# Editing an antibody Fv against an RlpA family lipoprotein

The target was a lipoprotein of the RlpA family of septal ring lytic transglycosylases, from Nitriliruptoria.

Target sequence: MPRPGRQDNTGRGGSARVRGRRTACGTVFDPAELTLASRELKCGTRVRITGPTAASVDATVTDWAPAEWTGRRFDLSQATFESIHHLGAGVIDVTVTVRD

Starting antibody Fv: VH: EVQLQESGPSLVKPSQTLSLTCSVTGDSITNGKWSWIRKFPGNKLEYMGYINSGGTTVYHPSLKSRISITRDTSKNQYYLQLNSVTTEDTATYYCASLIRGVWGAGTTVTVSS VL: DIVLTQSPATLSVTPGDSVSLSCRASQSISDVLHWYQQKSHESPRLLIKYASYSASGIPSRFSGSGSGTDFTLSINSVETEDFGMYFCQQRYSGIYTFGGGTKLEIK

Computed backbone of the complex, before any changes:
Amino acid sequence: MPRPGRQDNTGRGGSARVRGRRTACGTVFDPAELTLASRELKCGTRVRITGPTAASVDATVTDWAPAEWTGRRFDLSQATFESIHHLGAGVIDVTVTVRD
Amino acid sequence: EVQLQESGPSLVKPSQTLSLTCSVTGDSITNGKWSWIRKFPGNKLEYMGYINSGGTTVYHPSLKSRISITRDTSKNQYYLQLNSVTTEDTATYYCASLIRGVWGAGTTVTVSS
Amino acid sequence: DIVLTQSPATLSVTPGDSVSLSCRASQSISDVLHWYQQKSHESPRLLIKYASYSASGIPSRFSGSGSGTDFTLSINSVETEDFGMYFCQQRYSGIYTFGGGTKLEIK
């Protein structure tokens, strides 16, 4: 098995629909900011998110979620999701790579 | 902060190619999508197309046969070419990052004999 | 193409009036509807994103509502600086599209 590290985190990503709420990182959620939620990555972590067609965007971890029962590893803001895939897909496979 | 600025000729003759440059500062054009939009006389806006992080383009279907959007990542610039222009292509042309809500100042192009 | 129909085409008001501008989509676009203001000789200015979120620096008198096919931009107590064109835009699916615009003018 490949050794885990700072390379890639692959999983399903959904479009976040939390509106106007404080995030776990103490920010106010804005669907138009380039952000994501992760159970694993700490607040303020900068990442590159690559979608199913290899389109990519940089974003910042600002929240803790989604819960494991959802089957998703990440929740992306609408702007983050839209940068790499059409919003109508709802849930897509993504690779999240930590950036410095 | 991200800034965009259009440049190119203000007058183009019918049947020629319209070529514009968008210069981007404050972020890399390899990050997200980068758009061209135009506004016609009469205040109608038309989305022309974009180039994404990987260099893939998407175009308005009515323009697909004559539009090209390209980039030079070393200059952090992306470009619009519109072939075979007619007077109906007279418009103000904008480059924009719609995700970021940032538009260039616009450049007015007149197509006239 | 998703068609966005804005009404009215022109709205004549006196400063201090409160107004609503309509944008109707030809199919559901969820909440992926943005509003722009454009004054003469300026680039479009983003007002409202994703139907109801104010863009940075936008006065609180501007608000947006709606989802699905029917969307509204509200301006509470119009100021003289608000006159100009207003456009809606969808980025939900297909090629992105704009509405035909509403001109807000002084009565």
């Amino acid at each position: 098995m490949p050794r885990p590290g700072r390379q890639d985190n692959t999983g399903r990503g959904g479009s976040a629909r939390v509106r106007g709420r404080r995030t776990a990182c103490g920010t106010v959620f804005d669907p138009a900011e380039l952000t994501l939620a992760s159970r694993e990555l700490k607040c303020g972590t900068r990442v590159r998110i690559t979608g199913p067609t290899a389109a990519s965007v940089d974003a910042t971890v600002t929240d803790w979620a989604p819960a494991e029962w959802t089957g998703r590893r990440f929740d992306l803001s609408q702007a983050t999701f839209e940068s790499i895939h059409h919003l109508g897909a709802g849930v897509i496979d993504v690779t999240v790579t930590v950036r410095d | 902060e991200v800034q965009l600025q259009e440049s190119g000729p203000s007058l183009v003759k019918p049947s020629q190619t319209l070529s514009l440059t968008c210069s981007v500062t404050g972020d890399s054009i390899t990050n997200g999508k980068w758009s061209w939009i135009r506004k016609f006389p009469g205040n109608k806006l038309e989305y022309m197309g974009y180039i994404n992080s990987g260099g893939t383009t998407v175009y308005h279907p009515s323009l697909k046969s004559r539009i090209s959007i390209t980039r030079d990542t070393s200059k952090n610039q992306y470009y619009l070419q519109l072939n075979s222009v007619t007077t109906e292509d007279t418009a103000t042309y904008y480059c924009a990052s719609l995700i970021r809500g940032v538009w260039g100042a616009g450049t007015t192009v007149t197509v006239s004999s | 193409d998703i068609v966005l129909t804005q009404s009215p085409a022109t709205l004549s008001v006196t400063p201090g009036d409160s107004v609503s501008l309509s944008c109707r989509a030809s199919q559901s676009i969820s909440d992926v509807l943005h509003w722009y203001q454009q004054k003469s000789h300026e680039s479009p200015r983003l007002l409202i994103k994703y139907a109801s979120y104010s863009a940075s620096g936008i006065p609180s008198r501007f608000s947006g509502s709606g989802s699905g096919t029917d969307f509204t931009l509200s301006i509470n107590s119009v100021e003289t600086e608000d006159f100009g064109m207003y456009f809606c835009q969808q980025r939900y699916s297909g090629i992105y599209t704009f509405g035909g615009g509403t001109k807000l003018e002084i009565k």

The site centered on a largely helical stretch of the target from Q78 to G88, flanked by loop residues R19, G20 and F29 to A32, and by a strand at A54 to S56. Binder residues are marked HC (heavy chain) or LC (light chain), and unmarked residues belong to the target. Numbering runs sequentially along each chain.

Every structure and every effect on binding described here came from computation, not experiment. Each trial edited the best design so far, called the incumbent, and was compared with it.

## Trial 1: HC G32E, LC D31L, LC Y53E

With HC G32E, LC D31L and LC Y53E, the target was predicted to be held far more weakly. LC D31 had made a salt bridge with R19 and a hydrogen bond to Q78, while LC Y53 lay against R19 and P31 and bonded to the G20 backbone. HC G32 had only grazed S56 and V57. The variant had no reliable pose, so lost LC contacts were only a plausible cause.

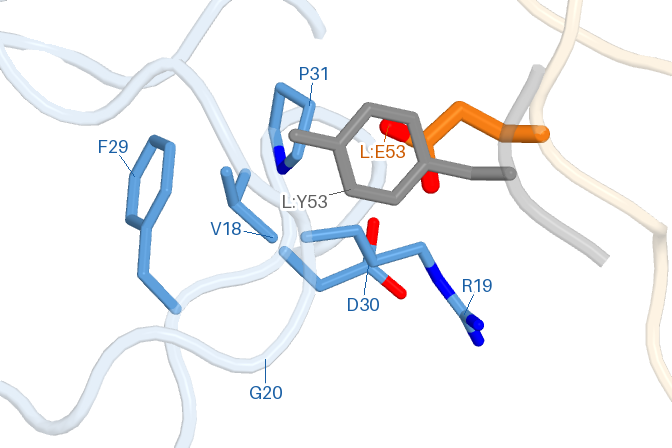
LC Y53E near R19, G20 and P31, with the old side chain in gray, the new one in orange and target residues in blue. The close-ups each come from a single predicted structure, whose polar contacts are dashed; the text counts only contacts that most of the models share.

## Trial 2: HC N31I, HC G32S, HC I99K

Predicted affinity for the variant with HC N31I, HC G32S and HC I99K fell steeply. HC N31 had hydrogen-bonded to the D58 backbone, which an isoleucine side chain cannot do, and HC I99 had rested against E82. Without a dependable model of the new complex, no single edit could be blamed.

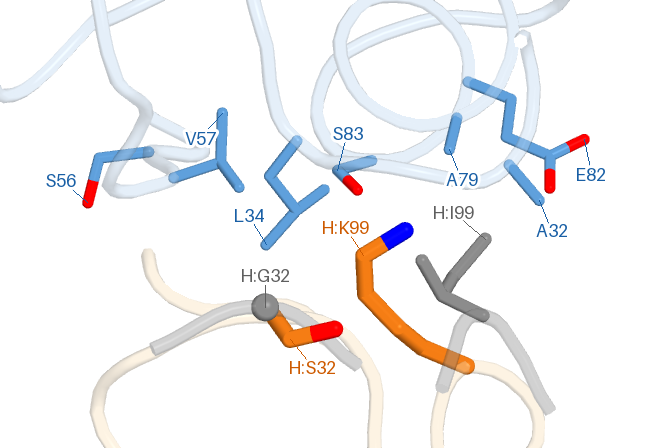
HC I99K and HC G32S with S56, V57, E82 and S83.

## Trial 3: LC S30Q, LC D31L, LC Y96R

When the binder took on LC S30Q, LC D31L and LC Y96R, the result was a large loss of predicted binding. LC S30 had made no consistent contact, and LC Y96 had only brushed E82. The new pose was uncertain, but LC D31L, shared with trial 1, was a suspect because leucine cannot replace aspartate's polar bonds to R19 and Q78.

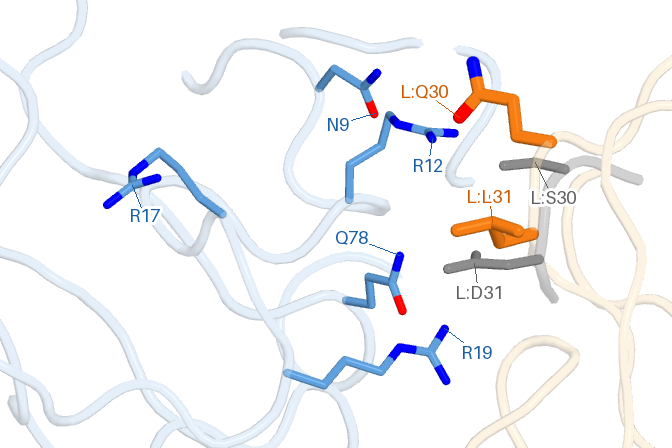
LC D31L and LC S30Q near R17, R19 and Q78.

## Trial 4: LC K49R, LC Y92F, LC G94D

Owing to LC K49R, LC Y92F and LC G94D together, the modelled complex strengthened, and all three were carried forward. LC F92 kept tyrosine's packing against G88 and added a hydrogen bond between their backbones. LC D94 just reached H86, and HC I99 gained contact with S83. In the framework, LC R49 stayed against A32 but lacked lysine's salt bridge to D30. Better seating of CDR-L3 may have helped, though the edits were not separated.

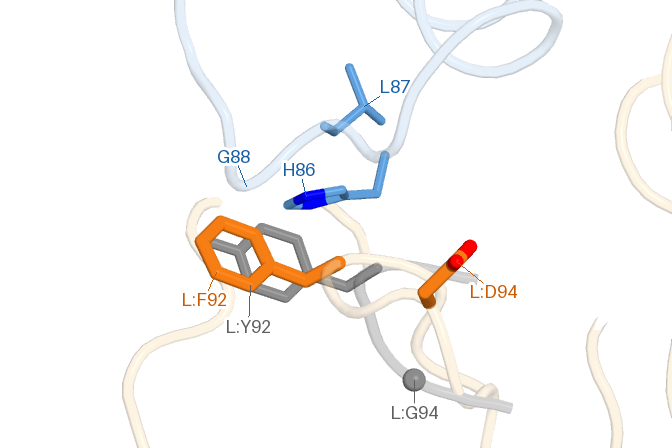
LC Y92F and LC G94D beside H86, L87 and G88.

## Trial 5: HC N31F, LC V32E, LC Y53Q

With HC N31F, LC V32E and LC Y53Q, the expected hold on the target was far weaker. The old side chains had packed against D58, L87 and P31, respectively. No trustworthy pose emerged, but a new charge beside the nonpolar L87 and the loss of a ring against P31 could both have hurt.

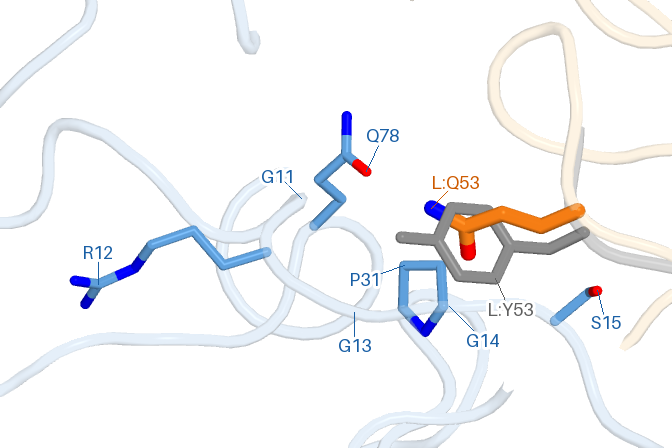
LC Y53Q near P31 and Q78, with the variant laid onto the earlier design's pose.

## Trial 6: LC V32E

Predicted affinity for LC V32E alone went down. Like valine, glutamate touched L87, but it also brought a negative charge close to E82, suggesting repulsion. The loss was smaller than in trial 5, so the other edits there probably added to the damage.

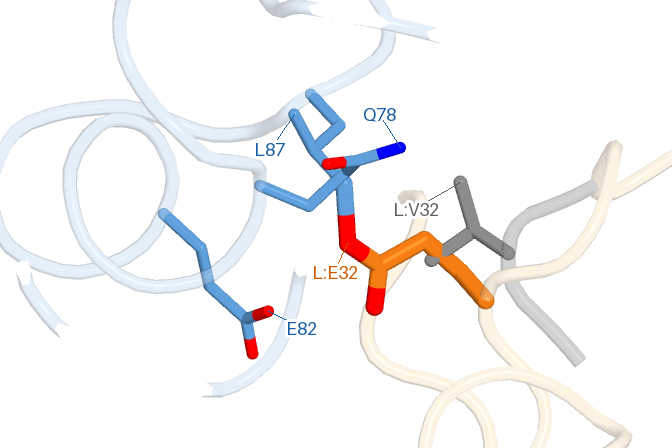
LC V32E with Q78, E82 and L87.

## Trial 7: HC I99N, LC R49K, LC F92Y

Taking on HC I99N, LC R49K and LC F92Y brought a loss of predicted binding. HC I99 had nestled against A79, E82 and S83, whereas asparagine only skimmed S83. Both LC reversions kept their contacts, including the backbone bond to G88. Lost nonpolar packing on the helix was the most visible explanation, although the reversions could have contributed.

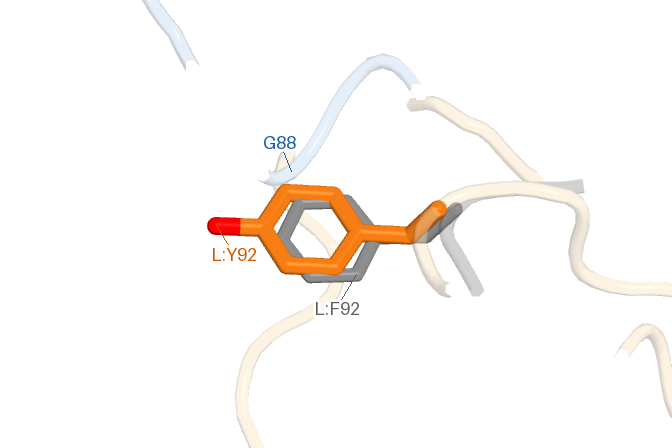
LC F92Y beside G88.

## Trial 8: HC I99P, LC D31N, LC R49K

Owing to HC I99P, LC D31N and LC R49K, the computed complex weakened. Proline retained contact with E82 but gave up A79 and S83. LC N31 hydrogen-bonded to Q78, which aspartate had only grazed in the incumbent, and LC K49 still met A32. As in trial 7, reduced helix coverage came together with LC R49K, leaving their effects entangled.

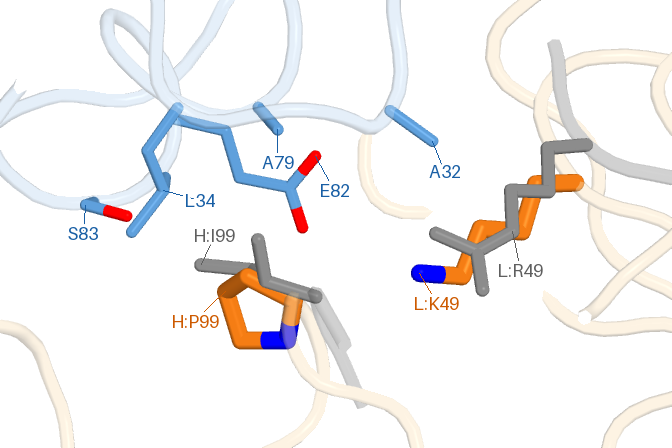
HC I99P and LC R49K with A32, A79, E82 and S83.

## Trial 9: LC S52Y, LC R91Q, LC F92Q

With LC S52Y, LC R91Q and LC F92Q, the target was predicted to be held more weakly. LC Q91 replaced the salt bridge to E82 with a neutral hydrogen bond, and LC Q92 lost the packing and backbone bond at G88. HC I99 also slipped off S83. These losses apparently outweighed new packing and a backbone hydrogen bond between LC Y52 and R19.

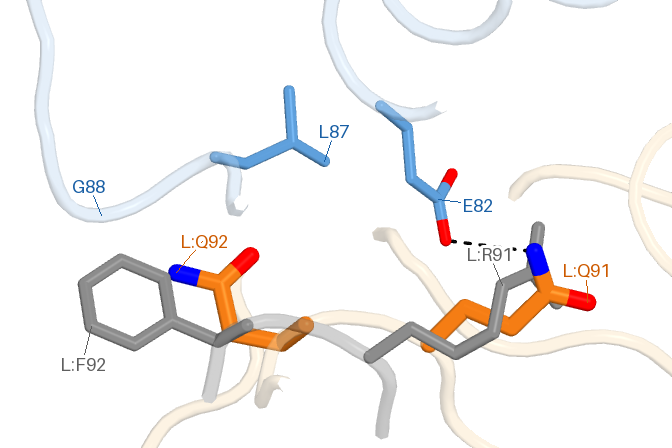
LC F92Q and LC R91Q near E82, L87 and G88.

## Trial 10: HC G32L, LC Y53F, LC R91D

Predicted affinity with HC G32L, LC Y53F and LC R91D stayed about the same, and the incumbent remained. LC D91 still lay against E82, but a like charge now replaced the salt bridge. Meanwhile, HC L32 reached the target's L34, and LC F53 touched R19 as well as P31. The extra packing may have offset an electrostatic penalty. In this combination, at least, the salt bridge was dispensable.

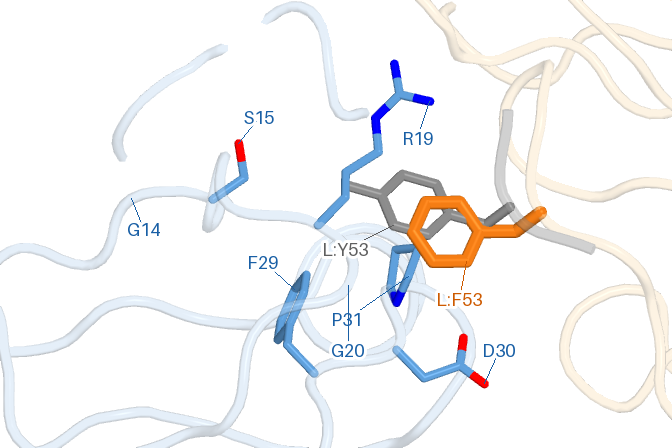
LC Y53F with R19, G20 and P31.

## Trial 11: LC S93D

When the binder took on LC S93D, computed binding hardly changed, and the edit was not kept. Serine and aspartate each made only glancing contact with H86, suggesting that this side chain contributed little.

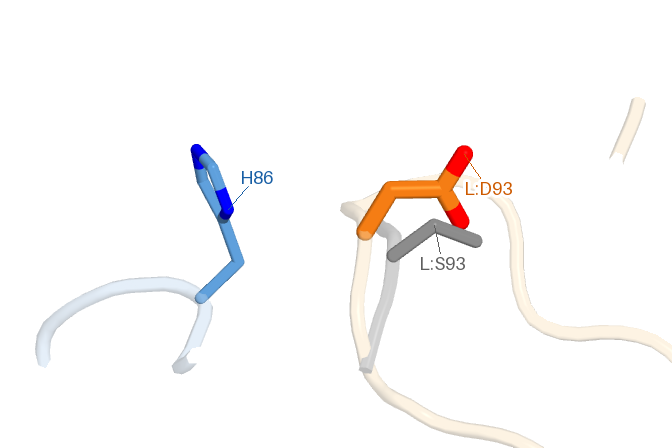
LC S93D beside H86.

## Trial 12: LC V32A

Owing to LC V32A, the modelled complex strengthened, and this variant became the incumbent. Valine had packed against L87, which alanine scarcely reached, while LC S52 gained a backbone hydrogen bond to R19. The reduced local contact did not explain the gain. A smaller side chain may have let the neighboring loops settle more comfortably.

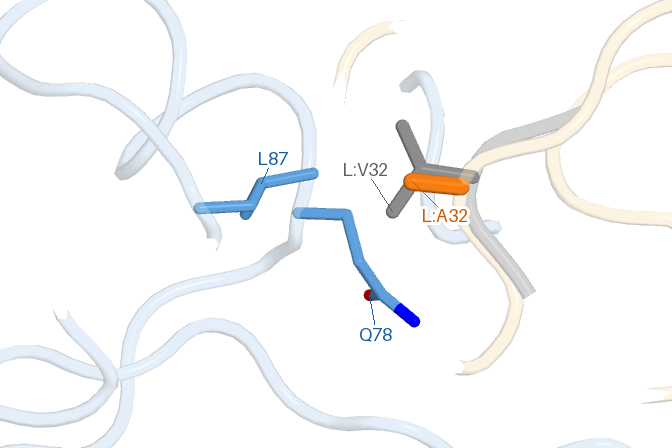
LC V32A with Q78 and L87.

## Trial 13: LC F92Y

With LC F92Y, the target was expected to be held about equally tightly, so phenylalanine stayed. Tyrosine kept the G88 contacts and traded packing against L87 for a backbone bond to it, while the bond from LC S52 to R19 disappeared. Either ring seemed acceptable, which cautioned against crediting trial 4 to LC Y92F alone.

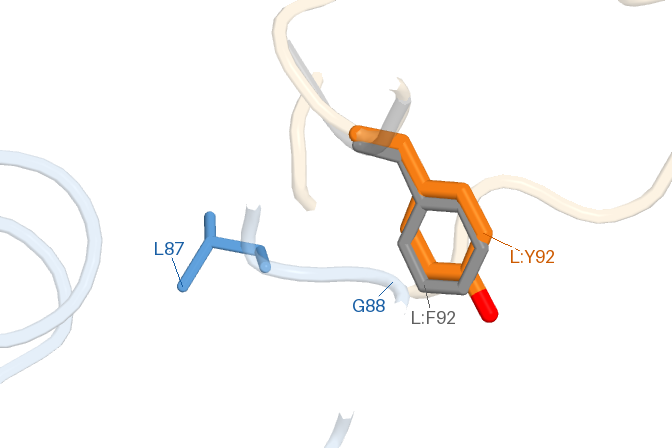
LC F92Y beside L87 and G88.

## Trial 14: LC D31N, LC R49K, LC F92Y

Predicted affinity for the variant with LC D31N, LC R49K and LC F92Y dropped. LC N31 kept the hydrogen bond to Q78, and LC K49 kept the D30 salt bridge that arginine made in this incumbent. LC Y92 lost the L87 packing and G88 backbone bond, but hydrogen bonds appeared elsewhere, to R17, S56 and D58. The contacts gave no clear answer. Since LC F92Y alone had been neutral, the other edits or their combination with it were likelier causes.

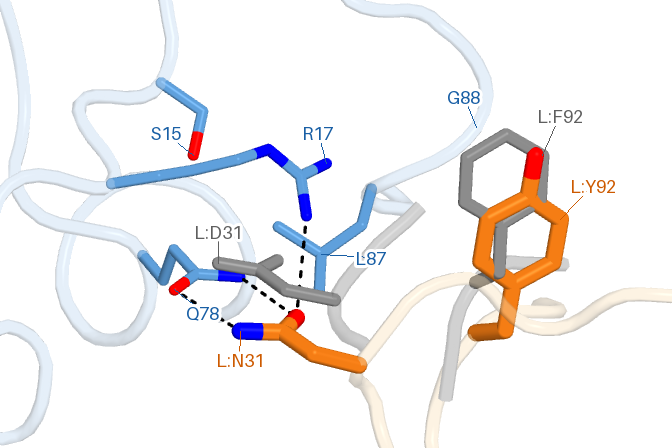
LC F92Y and LC D31N with Q78, L87 and G88.

## Trial 15: LC F92L

Taking on LC F92L led to a loss of predicted binding. Leucine still packed against L87 and G88, and its backbone bonded to both. Elsewhere, LC D31 lost its bond to Q78, while HC N31 gained contacts with V57 and D58. Given that tyrosine was tolerated, a flat aromatic ring probably suited this surface better than a branched side chain.

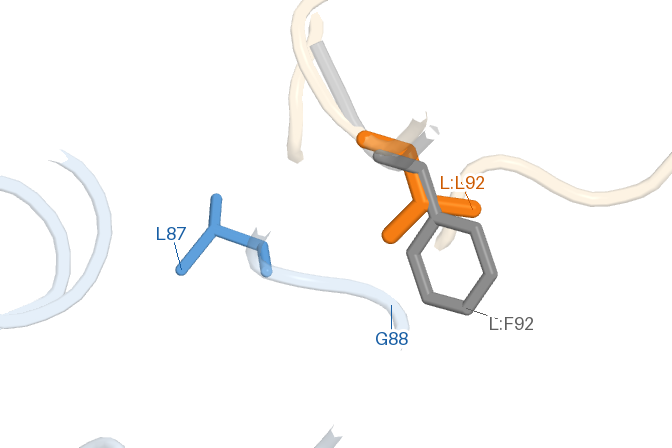
LC F92L beside L87 and G88.

## Trial 16: HC N52D, HC G54A, HC I99L

Owing to HC N52D, HC G54A and HC I99L, the computed complex strengthened, and all three entered the incumbent. The new methyl group of HC A54 offered packing against the target's A54, which glycine had hardly touched. HC L99 preserved contact with A79, E82 and S83, while HC D52 sat more loosely against A55 than asparagine had. LC Y53 also picked up D30. A better nonpolar fit was plausible, but no edit was tested alone.

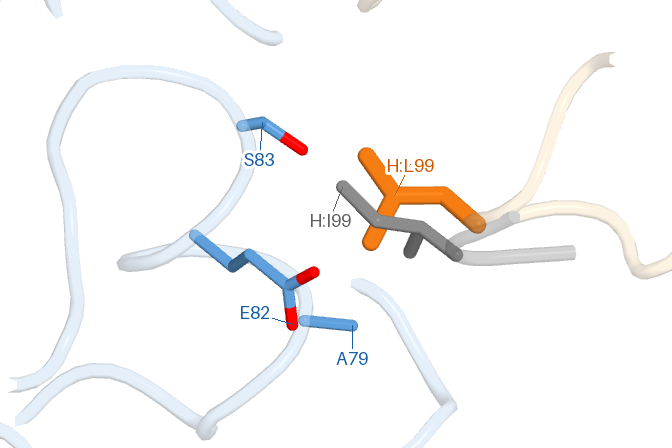
HC I99L with A79, E82 and S83.

## Trial 17: LC R91K

With LC R91K, the predicted hold on the target was weaker. Lysine preserved the salt bridge to E82 but lost arginine's packing against it. HC L99 also lost S83, and LC F92 its backbone bond to L87, despite gains by HC K33 and LC Y50. Arginine's broad, flat guanidinium group seemed to supply a fit that charge alone could not.

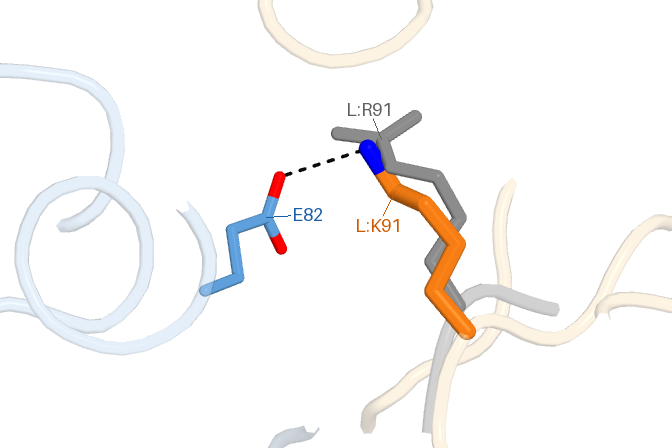
LC R91K beside E82.

## Trial 18: HC T56A, LC D31Y, LC F92P

Predicted affinity with HC T56A, LC D31Y and LC F92P fell sharply. LC Y31 made no stable contact, giving up the R19 salt bridge and Q78 hydrogen bond. LC P92, with a constrained backbone and no amide hydrogen, lost the packing and backbone bonds at L87 and G88. HC T56 had only brushed T53, so the LC edits probably mattered more.

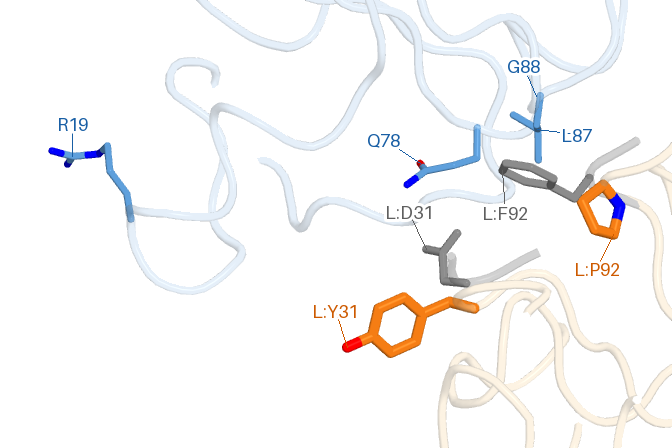
LC F92P and LC D31Y with R19, Q78, L87 and G88.

## The final design

The best design came from trial 16 and was predicted to bind far better than the start, with a confidently modelled interface. It carried HC N52D, HC G54A, HC I99L, LC V32A, LC K49R, LC Y92F and LC G94D.

Final sequence: VH: EVQLQESGPSLVKPSQTLSLTCSVTGDSITNGKWSWIRKFPGNKLEYMGYIDSAGTTVYHPSLKSRISITRDTSKNQYYLQLNSVTTEDTATYYCASLLRGVWGAGTTVTVSS VL: DIVLTQSPATLSVTPGDSVSLSCRASQSISDALHWYQQKSHESPRLLIRYASYSASGIPSRFSGSGSGTDFTLSINSVETEDFGMYFCQQRFSDIYTFGGGTKLEIK

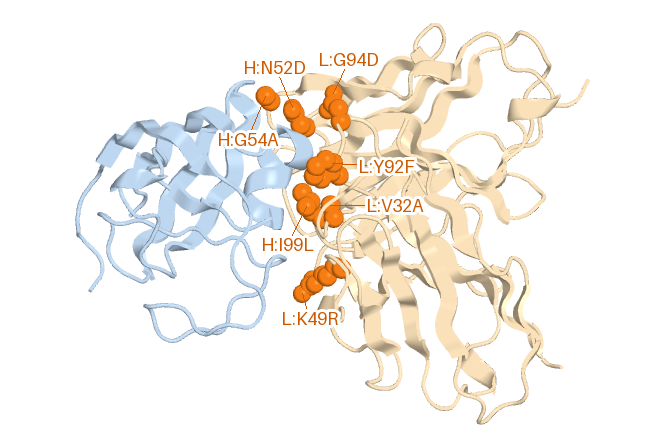
The whole final complex, with the target in pale blue, the binder in pale orange and side chains that differ from the start as orange spheres.

## What this target wants from a binder

The predictions favored surrounding E82 and its helix. That meant arginine at LC 91 for charge and packing, a branched nonpolar side chain at HC 99 across A79, E82 and S83, and an aromatic ring at LC 92 by L87 and G88. At LC 32, small alanine did best. LC Y50 and HC K33 also hydrogen-bonded to E82, and HC S53 to S56, though none was varied.

Around that center, the favored design had aspartate at LC 31 for R19 and Q78, arginine at LC 49 for D30 and A32, a ring at LC 53 against P31, and alanine at HC 54 against the strand. These preferences were less certain because they rested on combined edits.

Single edits argued against glutamate at LC 32, lysine at LC 91 and leucine at LC 92. More tentatively, the predictions disfavored replacing LC D31, removing the ring at LC 53, and putting proline or a nonaromatic polar side chain at HC 99 or LC 92.